Researcher: The target is a Trm112 family protein from the TACK group.

Target sequence: MKYRLVDKLACPMCKHFPLQLIVIERTEYPERTLEEEKPLCELYCGYLGRDIGEDKNMPCEKCVKYEVKEGVLFCKNCGRWYPIIDEIAILLPDDLRKEKEDLAFLNKYKDKLPEEIVFEGKPFSLRKQS

Starting minibinder sequence: NKELDERFGISIAVGLAKLGGKINDKVLKYLDKLLKEHNNDFVKNGVQMIVSYNLEKDLFTKKKKEKVMKIAEKYGVDTSKLDKKAEELLKLI

Modelled complex:
Amino acid sequence: MKYRLVDKLACPMCKHFPLQLIVIERTEYPERTLEEEKPLCELYCGYLGRDIGEDKNMPCEKCVKYEVKEGVLFCKNCGRWYPIIDEIAILLPDDLRKEKEDLAFLNKYKDKLPEEIVFEGKPFSLRKQS
Amino acid sequence: NKELDERFGISIAVGLAKLGGKINDKVLKYLDKLLKEHNNDFVKNGVQMIVSYNLEKDLFTKKKKEKVMKIAEKYGVDTSKLDKKAEELLKLI
């Protein structure tokens, strides 16, 4: 997943923008260069994790060199989390989520994710298993 | 408000387009509910991206294609081709 995609996303359950990006692992592609005029994003810089204000000098040259390989998109409004696996953001609504897969992801990364996500996140968390 | 609706439609498209041949009756029921509750151009465009991607890649069975086309017709979703904005967005995912 490219960092700039975060600027285009809202929570698929409650429409909240922006989703909070938590990077567990990223892949570097040092050969990638900025091919567009910066800032690449309109409202939110997923790379810095902040709104684009009056200062439009974003580090887009660095941003484009990465893909988020493993991570989470988290909605602070409704408490839902969405995994990023193998560079793919899995933005599924509750009814299409698979509990076994979701719990396996949380267990794998429980030491690298906030307790708010691991133990209290929706639709599935580790706290509700016990 | 319109900016949030657009981002919502994009997020739906991103989440569902990557299912590919795994689009099933649960996904079709979700699309029908979504279009009923959010019958606006941005949600329709998101559904258009999902449907057009899977048709172009020939990822539907005959039964699923028939069901998907009924939903598209019911809500006025154009499935004839991906637009330029949709193609550009798919490069980001």

Modeller: Every structure and binding outcome here is computed rather than measured.

Researcher: What does K18Y do in the binder's first helix?

Modeller: It is predicted to bind more tightly than the start and becomes the incumbent, the design on which further mutants are built. The lysine rests against the target's I88, whereas tyrosine also reaches I90 and L92. A broad aromatic ring probably covers this hydrophobic patch better than a slender, charged side chain.

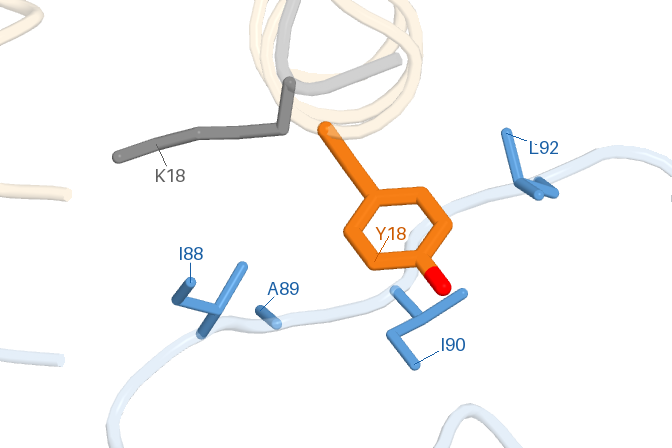
Binder replacement K18Y beside target I88, A89, I90 and L92, with the old side chain gray, the new one orange and target residues blue. Dashes in these pictures mark polar contacts in a single prediction; the text goes by what most predictions agree on, which may be fewer bonds.

Researcher: How about F8M, in the same helix?

Modeller: It comes out behind in the prediction, so F8 stays. Both side chains lie against the target's P12 and K15, so the partners alone do not explain the difference. A flat, rigid ring may fit against proline better than flexible methionine does.

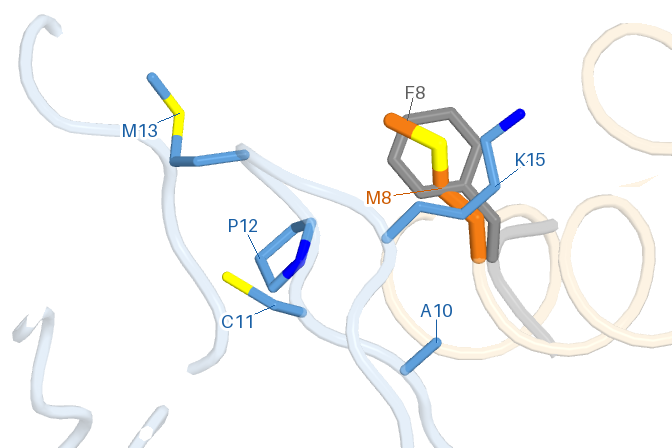
Binder replacement F8M with target A10, C11, P12, M13 and K15.

Researcher: And D5E, near the beginning of that helix?

Modeller: It is predicted to be tolerated, with no real change, and is not kept. Either acid forms a salt bridge with the target's K15. The longer glutamate also leans against that lysine, to no evident benefit.

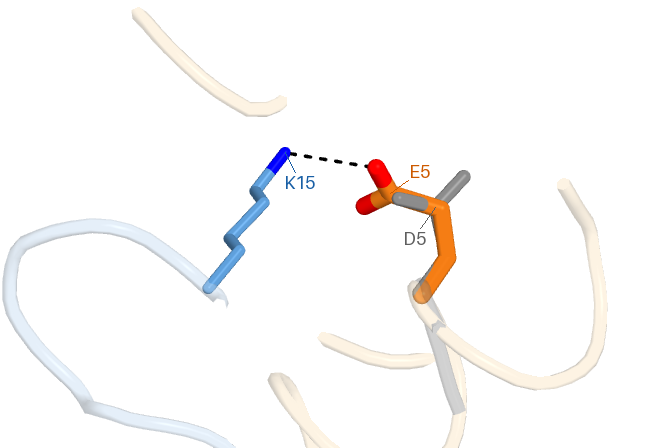
Binder replacement D5E with target K15.

Researcher: What happens with N54H in the binder's third helix, together with K81N in a loop?

Modeller: The pair is computed to be favorable, and both join the incumbent. Neither position holds a lasting contact with the target, before or after. Elsewhere, binder V14 trades target L91 for L9, and binder Y18 loses target I90 and L92. These shifts do not explain the gain, and neither replacement can be credited alone.

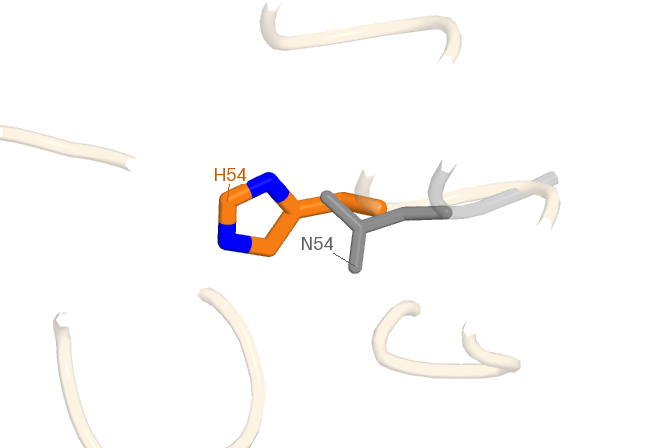
Binder replacement N54H, with no target residue close enough to draw.

Researcher: How does Y30Q fare, in the binder's second helix?

Modeller: It is predicted to bind much more weakly, and Y30 stays. Glutamine still meets the tyrosine's partners, target P93 and L96, while several contacts along the binder's first helix rearrange. The likely problem is that a polar amide offers proline and leucine much less nonpolar surface than an aromatic ring.

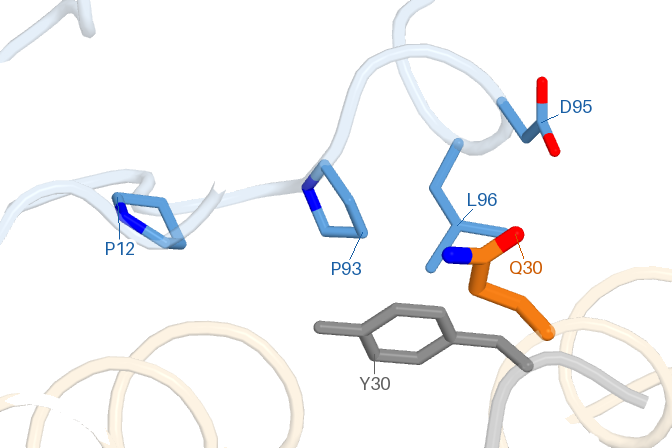
Binder replacement Y30Q with target P12, P93, D95 and L96.

Researcher: What about V14N, in the first helix?

Modeller: That is computed to be unfavorable, and the incumbent stands. Valine nestles against the target's L5 and L9; asparagine leaves both and touches L91 instead. Placing an amide among leucines probably costs it hydrogen bonds to water without supplying new ones.

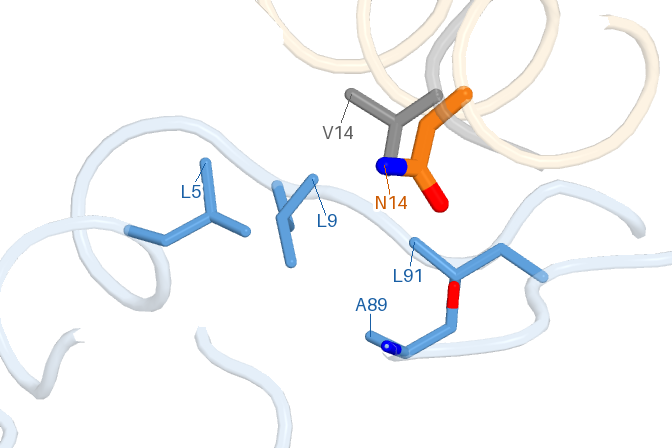
Binder replacement V14N with target L5, L9, A89 and L91.

Researcher: Suppose the binder takes G21N in a loop and Q48Y in the third helix?

Modeller: The mutant comes out level in the prediction, and neither replacement is carried forward. Old and new residues alike lack a persistent target partner. Binder Y18 regains target I90, but that brings no discernible advantage.

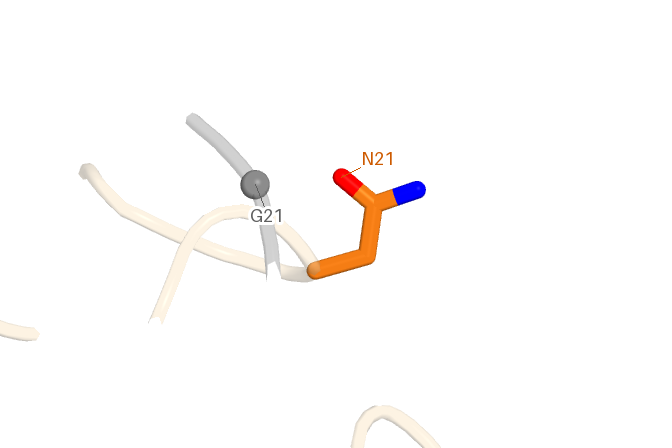
Binder replacement G21N, with no target residue near enough to show.

Researcher: What is the effect of R7M, in the first helix?

Modeller: It is predicted to be damaging, so R7 remains. Arginine forms salt bridges with the target's D7 and E42 and a hydrogen bond to the D7 backbone, while lying along target K8, L9, A10, F17 and L43. Methionine preserves that packing except at L43 and removes a positive charge near K8, but loses the polar links. Those links appear to outweigh any repulsion from the lysine.

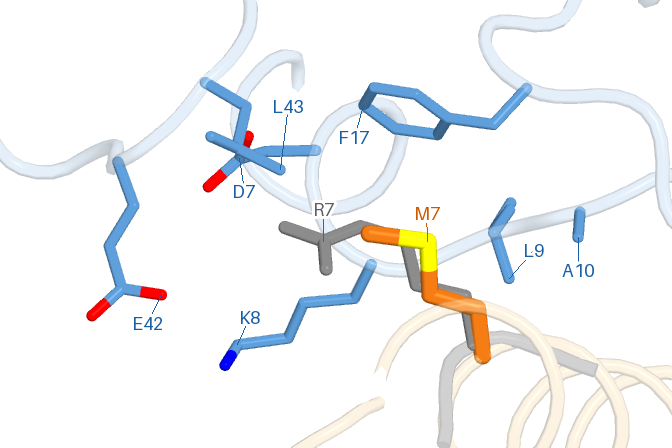
Binder replacement R7M with target D7, K8, L9, A10, F17, E42 and L43.

Researcher: And L28F, in the second helix?

Modeller: This mutant comes out ahead in the prediction and becomes the incumbent. Neither leucine nor phenylalanine engages the target steadily. However, binder V14 adds target L91, and binder Y18 recovers target I90 and L92. The larger residue may adjust the binder's internal packing and so seat the first helix better.

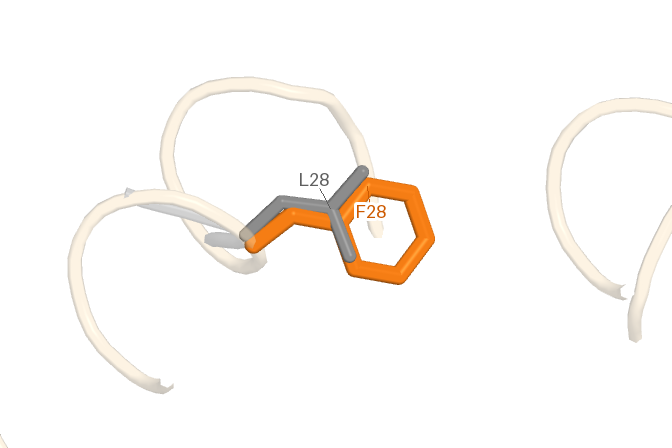
Binder replacement L28F, with no target residue within drawing range.

Researcher: What if D5E and V14F are combined in the first helix?

Modeller: The combination is computed to be strongly unfavorable and is dropped. Glutamate keeps the salt bridge to target K15. Where valine touches target L5, L9 and L91, phenylalanine retains only L5, and binder Y18 loses target I88 and L92. Since D5E alone is neutral in an earlier design, suspicion falls on the ring, which may be too bulky for this site.

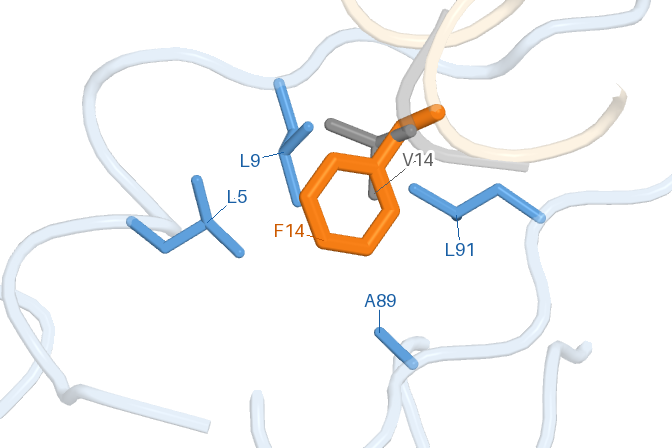
Binder replacement V14F with target L5, L9, A89 and L91.

Researcher: How does V14T do alongside N24D, in a binder loop?

Modeller: The mutant is predicted to bind more weakly, leaving the incumbent in place. Threonine holds target L91 but gives up L5 and L9, and binder Y18 loses target L92. Position 24 has no stable target contact either way. Threonine is about valine's size, so its hydroxyl may be what suits the leucines poorly, though N24D could contribute.

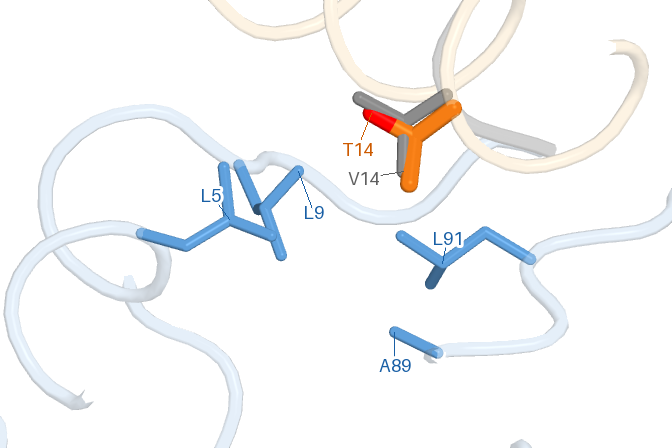
Binder replacement V14T with target L5, L9, A89 and L91.

Researcher: What follows from G15L, in the first helix?

Modeller: It comes out behind in the prediction, and glycine stays. Glycine only grazes the target's L91 and L92. Leucine presses against target L91 and P93, while binder R7 loses target A10. The added side chain may prop the helix away from its preferred position, so more local contact need not help.

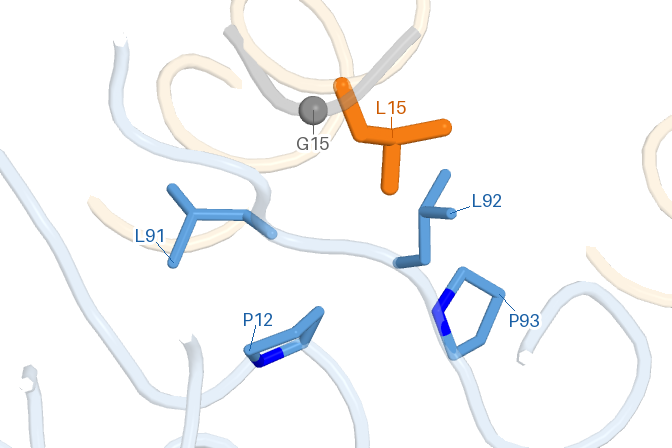
Binder replacement G15L with target P12, L91, L92 and P93.

Researcher: And V14T with Y18K, a helical turn apart?

Modeller: Together they are predicted to be severely damaging, and neither is kept. Threonine again retains only target L91, while lysine touches target I88 without the tyrosine's reach to I90 and L92. Thinning the hydrophobic contact at both positions plausibly explains the large loss, in keeping with the earlier result for K18Y alone.

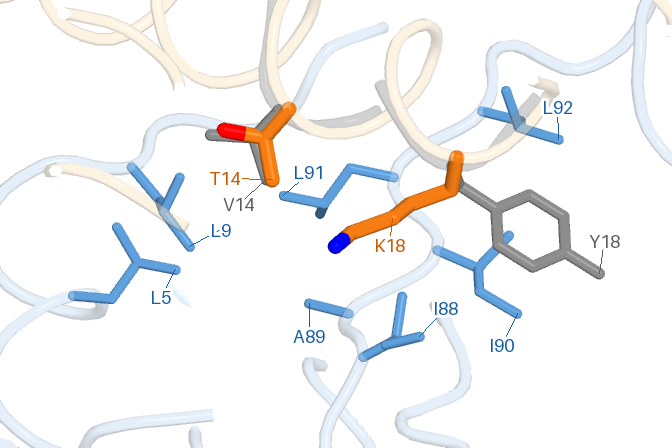
Binder replacements V14T and Y18K with target L5, L9, I88, A89, I90, L91 and L92.

Researcher: What does I10Q do, also in the first helix?

Modeller: It is computed to be neutral, so the incumbent keeps isoleucine. Packing against the target's K8 gives way to a hydrogen bond with that residue's backbone. One interaction may roughly compensate for the other.

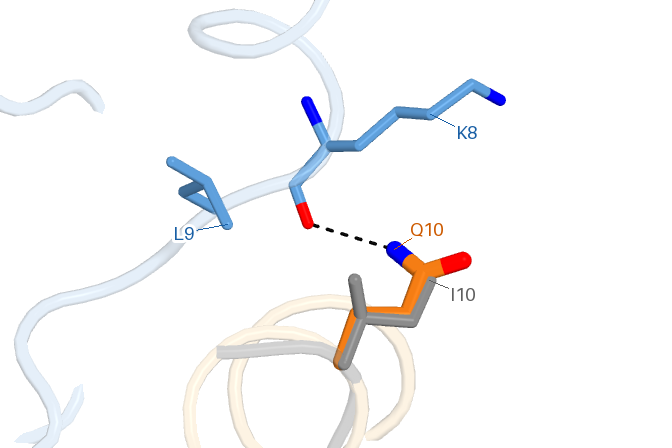
Binder replacement I10Q with target K8 and L9.

Researcher: How about L4K in the first helix with S52G in the third?

Modeller: The pair is predicted to be advantageous, and both enter the incumbent. Leucine only skims the target's A10, K15 and F17, and lysine just brushes A10 and K15. Position 52 has no sustained target contact in either form, and binder L92 loses target L5. The contacts offer no clear reason for the gain.

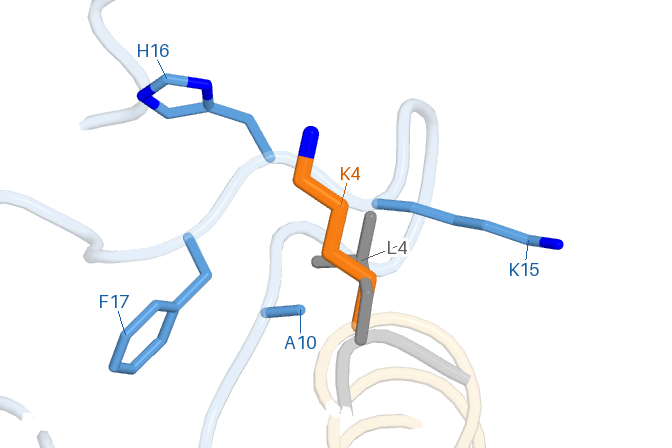
Binder replacement L4K with target A10, K15, H16 and F17.

Researcher: What if K4L restores that leucine, with F42Y in the third helix?

Modeller: That is predicted to be tolerated, without a gain, and the incumbent is unchanged. Leucine again skims target F17, position 42 has no regular target partner, and binder H38 loses a hydrogen bond to target K15. This hints that lysine at position 4 is not essential, but F42Y prevents a clean comparison, so S52G cannot take sole credit for the preceding gain.

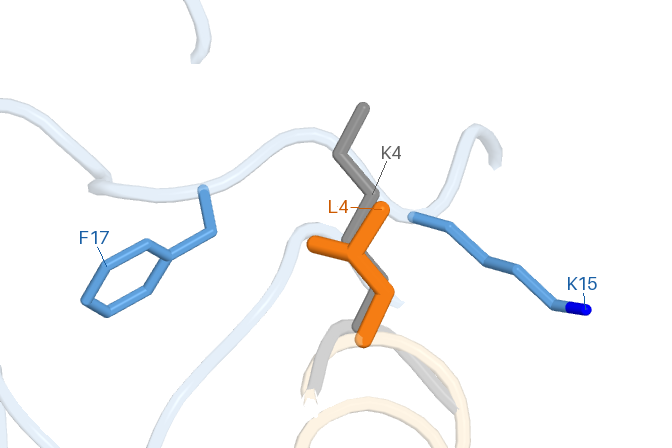
Binder replacement K4L with target K15 and F17.

Researcher: And D5E paired with G46A, in the third helix?

Modeller: The prediction puts this mutant about even with the incumbent, and it is not adopted. Glutamate once more preserves the salt bridge and adds packing against target K15, while neither residue at position 46 settles against the target. Either acid seems to serve at position 5.

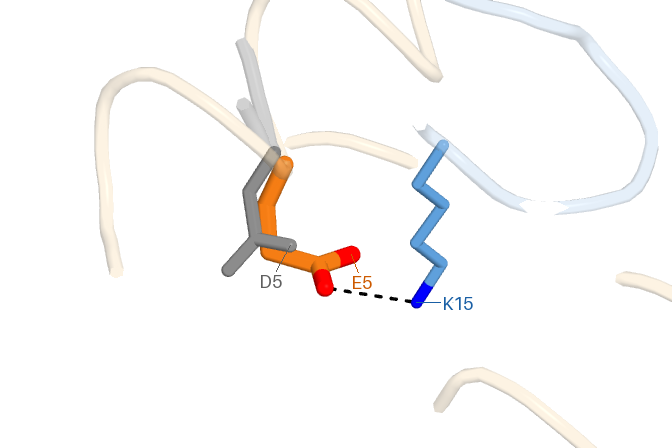
Binder replacement D5E beside target K15.

Researcher: What comes of F8H and I12E, both in the first helix?

Modeller: The mutant is predicted to bind far more weakly and is set aside. In the incumbent, both side chains lie against the target's P12. Histidine keeps target K15 but loses the proline, and glutamate hardly reaches it. A new salt bridge from binder K33 to target D95 does not rescue the design. Loss of nonpolar cover over P12 is a likely cause, though each replacement's share is unknown.

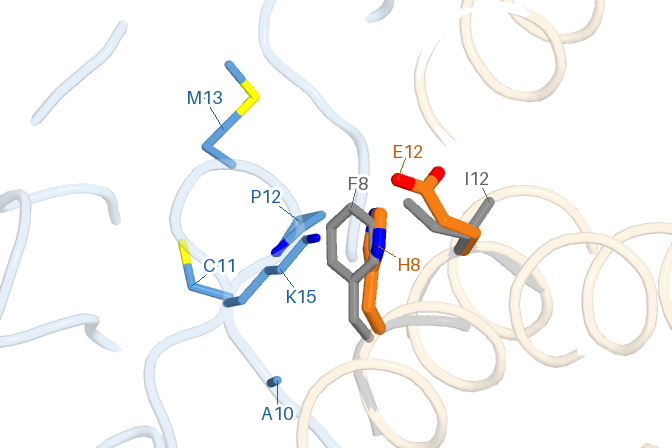
Binder replacements F8H and I12E with target A10, C11, P12, M13 and K15.

Researcher: How does G15I fare in that helix?

Modeller: It comes out far behind in the prediction, so glycine is retained. In place of glycine's light touch, isoleucine bears against target L91, L92 and P93, while neighboring binder V14 loses target L91. Binder E6 also comes near the like-charged target E42. As with leucine, bulk probably obstructs the helix's close approach, and branching next to the backbone may be harder still to accommodate.

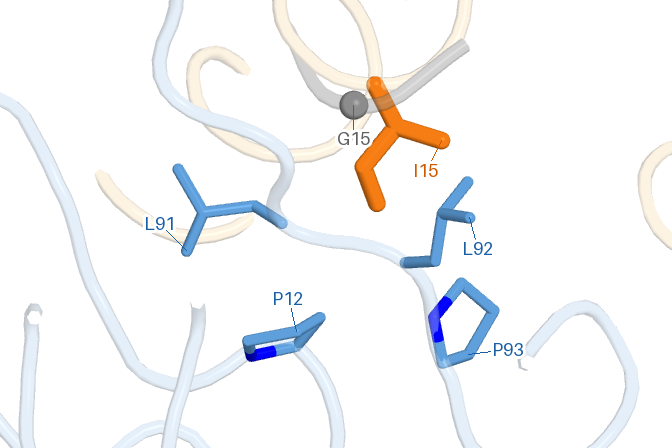
Binder replacement G15I with target P12, L91, L92 and P93.

Researcher: Which design is best overall?

Modeller: The incumbent carrying L4K, K18Y, L28F, S52G, N54H and K81N. It is predicted to bind much more tightly than the start, and its interface is modelled with confidence.

Its sequence: NKEKDERFGISIAVGLAYLGGKINDKVFKYLDKLLKEHNNDFVKNGVQMIVGYHLEKDLFTKKKKEKVMKIAEKYGVDTSNLDKKAEELLKLI

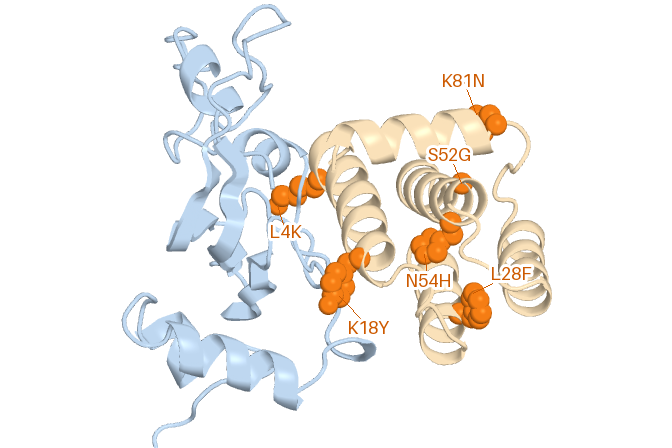
The whole final complex, with the target pale blue, the binder pale orange and side chains that differ from the start as orange spheres.

Researcher: What does this target want from a binder?

Modeller: The predictions favor a largely hydrophobic face on the first helix, with charged anchors near its beginning. Binder R7 pairs with target D7 and E42, and either acid at position 5 pairs with target K15. Nonpolar F8 and I12 cover target P12, compact V14 fits against target L9 and L91, and aromatic Y18 spans target I88, I90 and L92. On the second helix, they favor aromatic Y30 against target P93 and L96, and phenylalanine at position 28, which seems to help indirectly. Position 10 accepts isoleucine or glutamine.

They argue against losing the arginine at binder position 7, exchanging the rings at 8, 18 or 30 for flexible side chains, and making 8 and 12 polar together. They also disfavor polar residues at 14, probably large ones there too, and bulky side chains in place of G15.